# A minibinder against a methyltransferase small domain-containing protein

The target was a methyltransferase small domain-containing protein from the Bacteroidota/Chlorobiota group.

Target sequence, possibly a single domain of the protein: MKKSPFKSLAFRILHPLSENYLSKERSYSYKGITVTVFPGVFHPGFFFSTKILLKYLEKVELTKKYVLELGAGTGLISIFAAKRGGFVTASDISLTAVYNIEKNVKMTDANVEVVHSDLFDDIPIRRYDYIIINPPYYKKTPSSEKEFAWFGGDDFQYFRKLFTQLGNNIYENTNVIMVLSDEADLEMIKSIAVEYKFLMKEVFHKKIWSENHFIYNIKSTEAL

Starting minibinder sequence: MSEERVQQLRKELQQLGVTPAFTDYVVDSMRKLNQYIADGDDAKFQKTYEDLFDNWEKYHNEHM

Structure prediction before any mutation:
Amino acid sequence: MKKSPFKSLAFRILHPLSENYLSKERSYSYKGITVTVFPGVFHPGFFFSTKILLKYLEKVELTKKYVLELGAGTGLISIFAAKRGGFVTASDISLTAVYNIEKNVKMTDANVEVVHSDLFDDIPIRRYDYIIINPPYYKKTPSSEKEFAWFGGDDFQYFRKLFTQLGNNIYENTNVIMVLSDEADLEMIKSIAVEYKFLMKEVFHKKIWSENHFIYNIKSTEAL
Amino acid sequence: MSEERVQQLRKELQQLGVTPAFTDYVVDSMRKLNQYIADGDDAKFQKTYEDLFDNWEKYHNEHM
């Protein structure tokens, strides 16, 4: 599907502005929570996935629930979950993000455990009630070595590793929540999920800029 | 934001059939955003950026 010229113009104008803005440490606020955003860390205000996840979590009872966030960025979602009574572990593969989360956890006095980990590689073994995933949407071939480390590649290596490791971390009552847009190859990701014996069930949909955004609940098909 | 960039932006918006009123709003918003970057005013940047993005989306949905 070809992108709208109007949407393309908006991105062409706003993207350089956001790059200039993001070259320095900034702050961002969501409903009384203020976080610092380090350069190079996913800014929660410039991508719809963060707000979509936050709005979903506002409707969920997190009191005394174990919550894991994979790819936590600034930690905003993890801090929000902790302030709503969750026992939260926030993880990221980027050490810069880990330092950013640690700073924000301290600043907000939130009870969040911070872990440097590639997906589940170094995550404490625990029965999590919620696993929150905001995966990389980048579809293009990386133009730098940093992009290679984060890009899923031609064979969707990020999702294959994710689904492999989920098999060892999902229980009957585990809610795995993943946000994706139709800029991702949704049909291929769903097909890979089936290959690893998971089903991605749509639980939320919102259209923004003629682009569809979804939250999926990921369920094991083997326990059924 | 230079007057050359402003003129180019107005031309591109006009070529897409955008109304003069919305074009003025976009230009004004872009000038404010550049000022707030220079000022280091994250709160005003955030509000103006979010308003611009939401209103641009709304315009797109109503006119596309």

All the structures and binding effects described here were predicted by computation, and none was measured.

1. For the L33→F variant, binding was expected to be weaker than that of the starting sequence, which remained the working design. L33, in the binder's second helix, lay against target L17, and the phenylalanine kept that partner. Around it, binder M30 and I37 both lost touch with target L17, although binder Y49 picked it up and binder L9 reached target L9. The larger, rigid ring probably disturbed the way the second helix fitted around target L17.

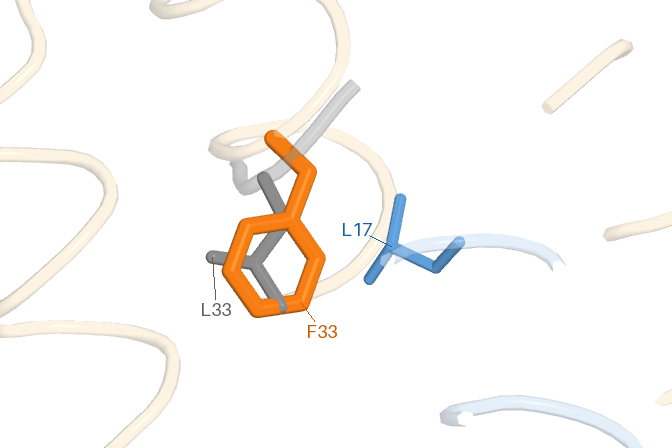
L33→F beside target L17, with the old side chain in gray, the new one in orange and the target residue in blue. In every panel, a dashed line is a polar contact in that particular model; some don't hold up in repeat predictions, and the text doesn't count them.

2. The L13→F/F45→P variant's affinity was estimated to be far lower than that of the working design. Binder L13, in the first helix, had touched target L9, while F45, in the third, had rested against target L17, Y21 and F46. The mutant could not be placed reliably on the target, so there were no new contacts to read. Proline was the natural suspect, since it removed an aromatic ring and cannot donate the backbone hydrogen bond that a helix relies on, but neither mutation was tried alone.

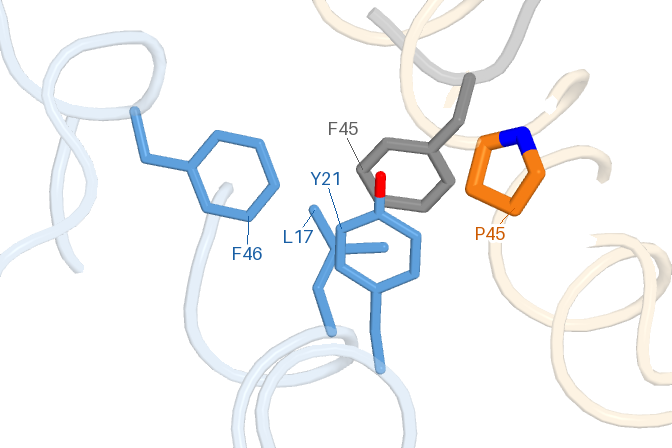
F45→P with target L17, Y21 and F46.

3. The predicted effect of D42→E/Y49→L on binding was strongly detrimental. Both positions lay in the binder's third helix. D42 had formed a salt bridge with target R26 and hydrogen bonds with target Y21 and S27, including the S27 backbone. Glutamate, longer by one methylene, kept the links to R26 and S27 but lost the bond to Y21. Leucine at 49 still met target L14 and F46, as the tyrosine had, though with less surface to offer. Either the missing bond or the smaller side chain could have contributed.

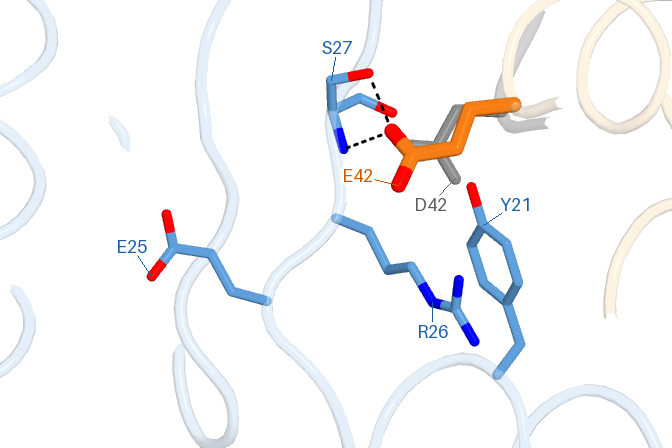
D42→E with target Y21, E25, R26 and S27.

4. For the D42→Y/F45→P variant, binding was expected to be much weaker than the working design's. No dependable model of the complex emerged. The pair removed both the carboxylate that had engaged target Y21, R26 and S27 and the ring that had lain against target L17, Y21 and F46. Both variants carrying P45 thus lacked a clear binding mode, which was consistent with damage to the third helix without proving it.

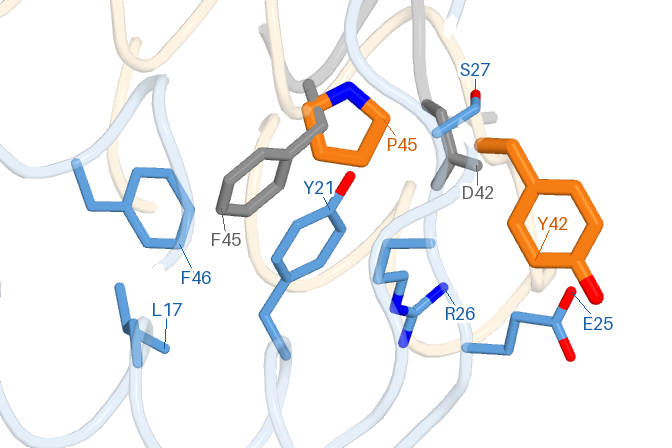
D42→Y/F45→P with target L17, Y21, E25, R26, S27 and F46.

5. The E12→D variant's affinity was estimated to be close to that of the working design, which kept E12. This first-helix glutamate had leaned on target L9 and formed a salt bridge with target R12. The shorter aspartate held the leucine contact but lost the bridge. That ion pair apparently contributed little, as is common where water competes for both charges.

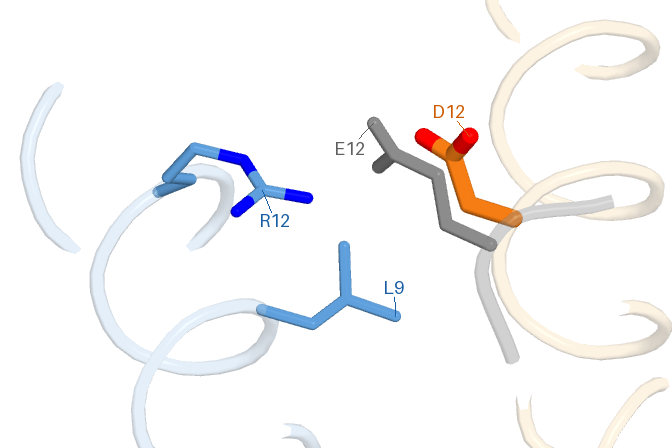
E12→D with target L9 and R12.

6. The modelled effect of D42→Y/F53→I on binding was severely detrimental. Tyrosine at 42 stayed against target Y21, R26 and S27, but a hydrogen bond to R26 replaced the salt bridge, and the bonds to Y21 and S27 disappeared. Farther along the third helix, isoleucine at 53 retained the phenylalanine's contacts with target L14 and W209 but did not reach target F48. Gains elsewhere, including a hydrogen bond from binder W56 to the backbone of target F6, did not compensate. The broken polar network was a plausible cause, although its share could not be separated from that of the lost ring.

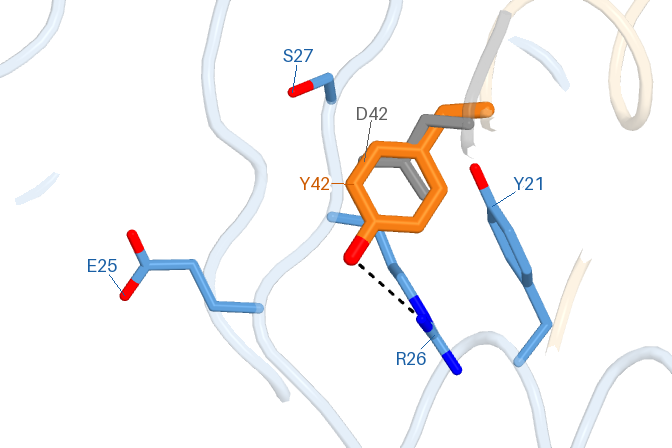
D42→Y with target Y21, E25, R26 and S27.

7. With D42→E alone, binding was expected to be weaker than the working design's. The glutamate preserved the salt bridge to target R26 and the hydrogen bonds to target S27, and it touched target Y21 without hydrogen bonding to it. Since the charge was unchanged, the site seemed to need the carboxylate at aspartate's shorter reach. The predicted loss was smaller than in trial 3, suggesting that Y49→L had added a cost there.

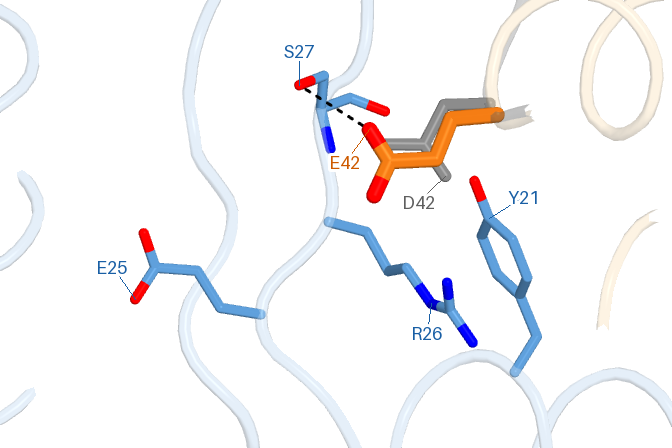
D42→E with target Y21, E25, R26 and S27.

8. The N34→I variant's affinity was estimated to be about the same as the working design's, and the mutation was not retained. This second-helix asparagine only grazed target L17, and isoleucine did no more, while binder F45 slipped out of contact with that leucine. The position was probably too peripheral for a hydrophobic side chain to bury much surface.

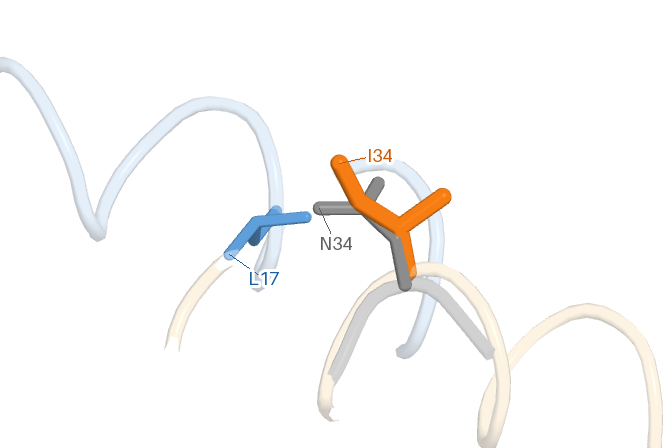
N34→I with target L17.

9. The computed effect of G40→W/L52→V on binding was strongly unfavorable. Binder G40, in the loop before the third helix, had been at the fringe of target R26, and L52, within that helix, had only brushed target L14. Such marginal contacts did not explain the result, and the mutant's position on the target was too uncertain to interpret. The binder's own fold may have suffered, because glycine allows turns that are difficult for other residues and β-branched valine suits a helix less well than leucine.

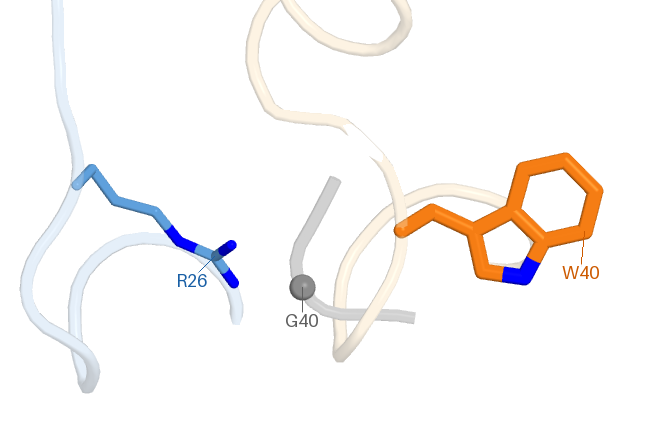
G40→W with target R26.

10. For the Q46→M/H60→Y variant, binding was expected to be stronger than the working design's, and both third-helix mutations were carried forward. Q46 had touched target Y28 and hydrogen bonded to the backbone of target S29. Methionine gave up that bond but lay against target Y28, H43, G45 and F46, a largely aromatic patch well suited to a flexible thioether. At 60, tyrosine kept target F6 but lost the histidine's hydrogen bond to target S4 and its contact with target W209. The binder also shifted, bringing its V26, Y49 and L52 against target I13, W209 and L14, respectively, while its E12 left target L9 and R12 and its L16 left target P5. Better nonpolar burial may have outweighed the lost polar bonds, but neither mutation could be credited separately.

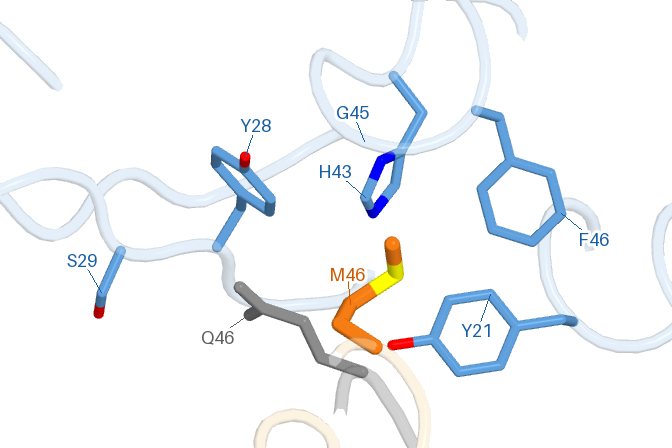
Q46→M with target Y21, Y28, S29, H43, G45 and F46.

11. The L9→F/M30→I variant's affinity was estimated to be higher than that of the working design, which it replaced. In the first helix, binder L9 had reached only target I13, whereas phenylalanine spanned target L9, R12 and I13. In the second, isoleucine at 30 kept the methionine's partners, target I13 and L17, with a less flexible side chain. The binder moved again, so that its M1 met target P16 and L17 and its E12 returned to target L9, while its V26, F45 and Y49 parted from target I13, L17 and W209, respectively. Together the mutations appeared to improve the fit along this hydrophobic helical face.

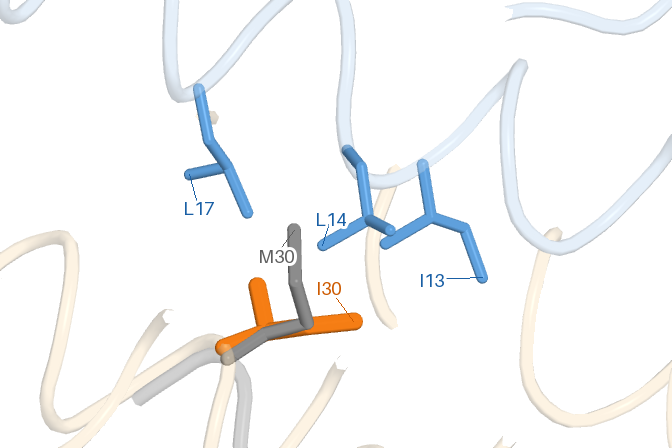
M30→I with target I13, L14 and L17.

12. The predicted effect of I37→S/F45→L on binding was markedly detrimental. I37, in the second helix, had covered target N20 and Y21, and serine traded those contacts for a hydrogen bond to target R26. Leucine at 45 kept target Y21 but lost target F46. Binder M1, L33 and Y49 also came away from target P16, L17 and S18, respectively. Shrinking both side chains probably left the region around target Y21 loosely filled, at a cost the new hydrogen bond could not repay.

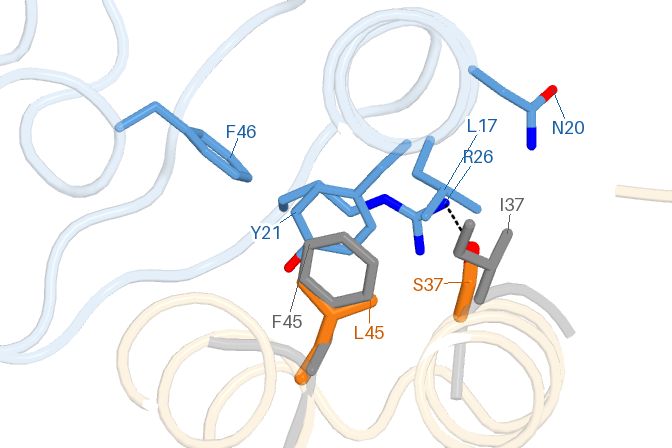
I37→S/F45→L with target L17, N20, Y21, R26 and F46.

13. For the W56→M variant, binding was expected to be stronger than the working design's, and the mutation was kept. The third-helix tryptophan had contacted target F6, L9, A10, I13 and W209, of which methionine retained F6, A10 and W209. Meanwhile binder F53 gained target F11, and binder Y60 formed a hydrogen bond with target S210. The bulky indole may have held its neighbors slightly off the surface, so that a slimmer, more adaptable side chain let the helix settle despite touching less of the target itself.

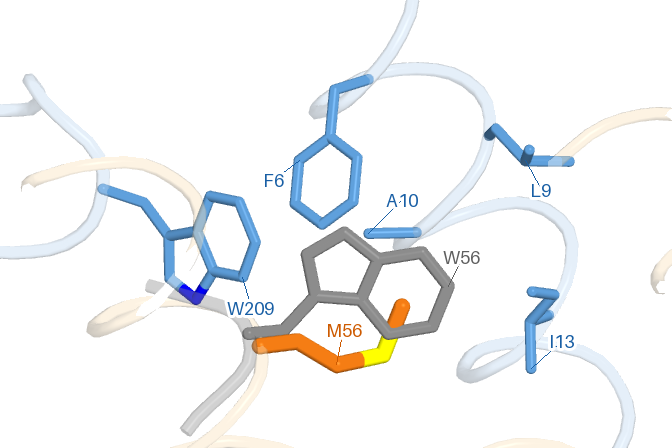
W56→M with target F6, L9, A10, I13 and W209.

14. The Y49→W variant's affinity was estimated to be close to that of the working design, so Y49 stayed. Tryptophan met the same target residues as tyrosine, namely L14, S18 and F46. Taken with the apparent cost of leucine in trial 3, this suggested that a broad aromatic face was useful here, but that enlarging it added nothing.

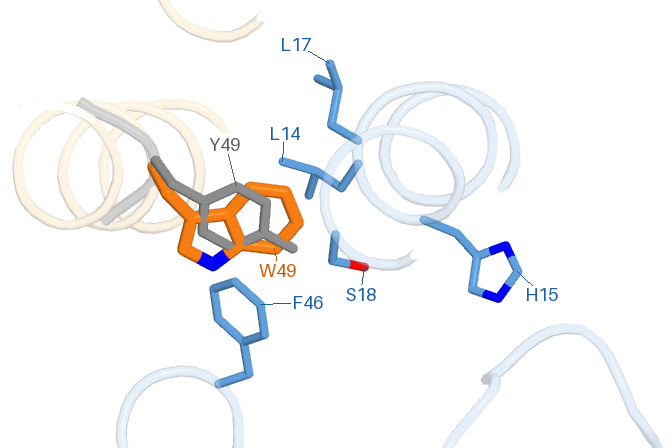
Y49→W with target L14, H15, L17, S18 and F46.

15. The modelled effect of F53→L/M64→H on binding was neutral, and the working design was unchanged. Leucine at 53 held on to target F11, F48 and W209 while losing target L14 and I208. At the binder's C terminus, M64 had rested on target F6, whereas histidine merely skirted target S210. Unless the two effects cancelled, neither the ring at 53 nor the terminal contact was essential. Leucine kept target F48 where isoleucine had lost it in trial 6, but different backgrounds and accompanying mutations limited that comparison.

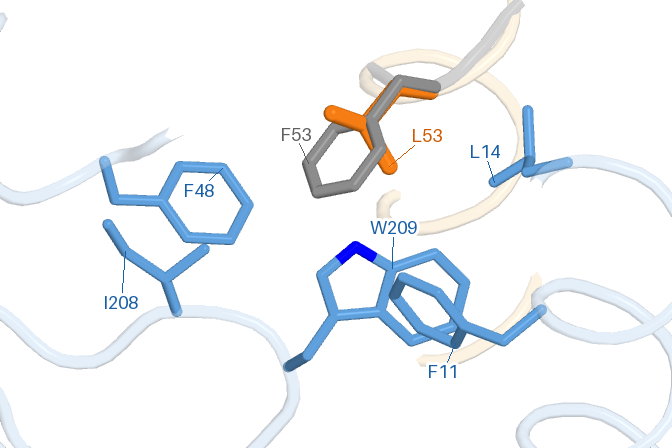
F53→L with target F11, L14, F48, I208 and W209.

16. For the D42→V variant, binding was expected to be far weaker than the working design's. Valine still touched target Y21 but could not hydrogen bond to it, and it lost target R26 and S27 altogether, including the salt bridge and the backbone hydrogen bond. New contacts from binder M46 to target Y21 and from binder Y49 to target L17 did not make up the difference. Every replacement at 42 that could be modelled had lost the hydrogen bond to target Y21, supporting the view that aspartate's geometry mattered along with its charge.

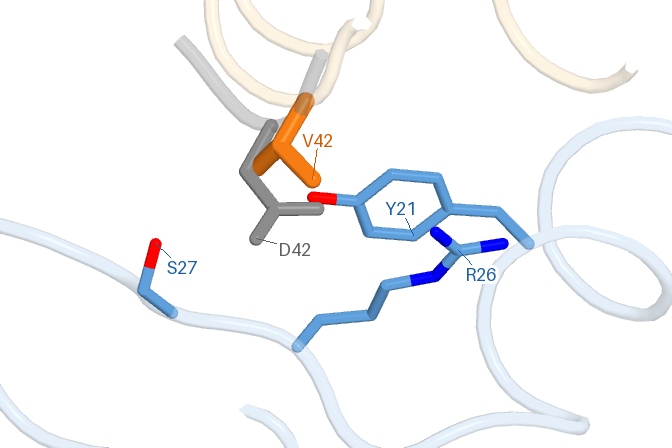
D42→V with target Y21, R26 and S27.

The best design overall came from trial 13 and carried L9→F/M30→I/Q46→M/W56→M/H60→Y. It was predicted to bind far better than the starting design, and its interface was modelled with confidence.

Final sequence: MSEERVQQFRKELQQLGVTPAFTDYVVDSIRKLNQYIADGDDAKFMKTYEDLFDNMEKYYNEHM

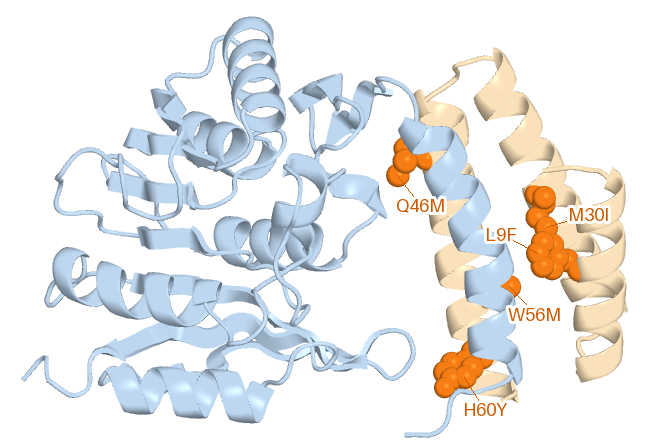
The whole final complex, with the target in pale blue, the binder in pale orange and the side chains that differ from the start as orange spheres.

The predictions favored a mostly hydrophobic interface with a precise polar anchor. That anchor was binder D42, set against target Y21, R26 and S27. The rest of the third helix carried much of the nonpolar surface, with F45 beside target Y21 and F46, an aromatic residue at 49, phenylalanine or possibly leucine at 53, and methionine in preference to tryptophan at 56, next to target F6 and W209. Binder M46 with Y60, and F9 with I30, were favored as pairs, the latter covering the target helix around I13.

The predictions argued against lengthening or neutralizing binder D42, placing phenylalanine at 33, or shrinking 37 and 45 together. They also disfavored the combinations containing proline at 45 or tryptophan at 40 with valine at 52, perhaps because these strained the fold. The mutations tried at binder positions 12, 34 and 64 appeared to matter little to predicted binding.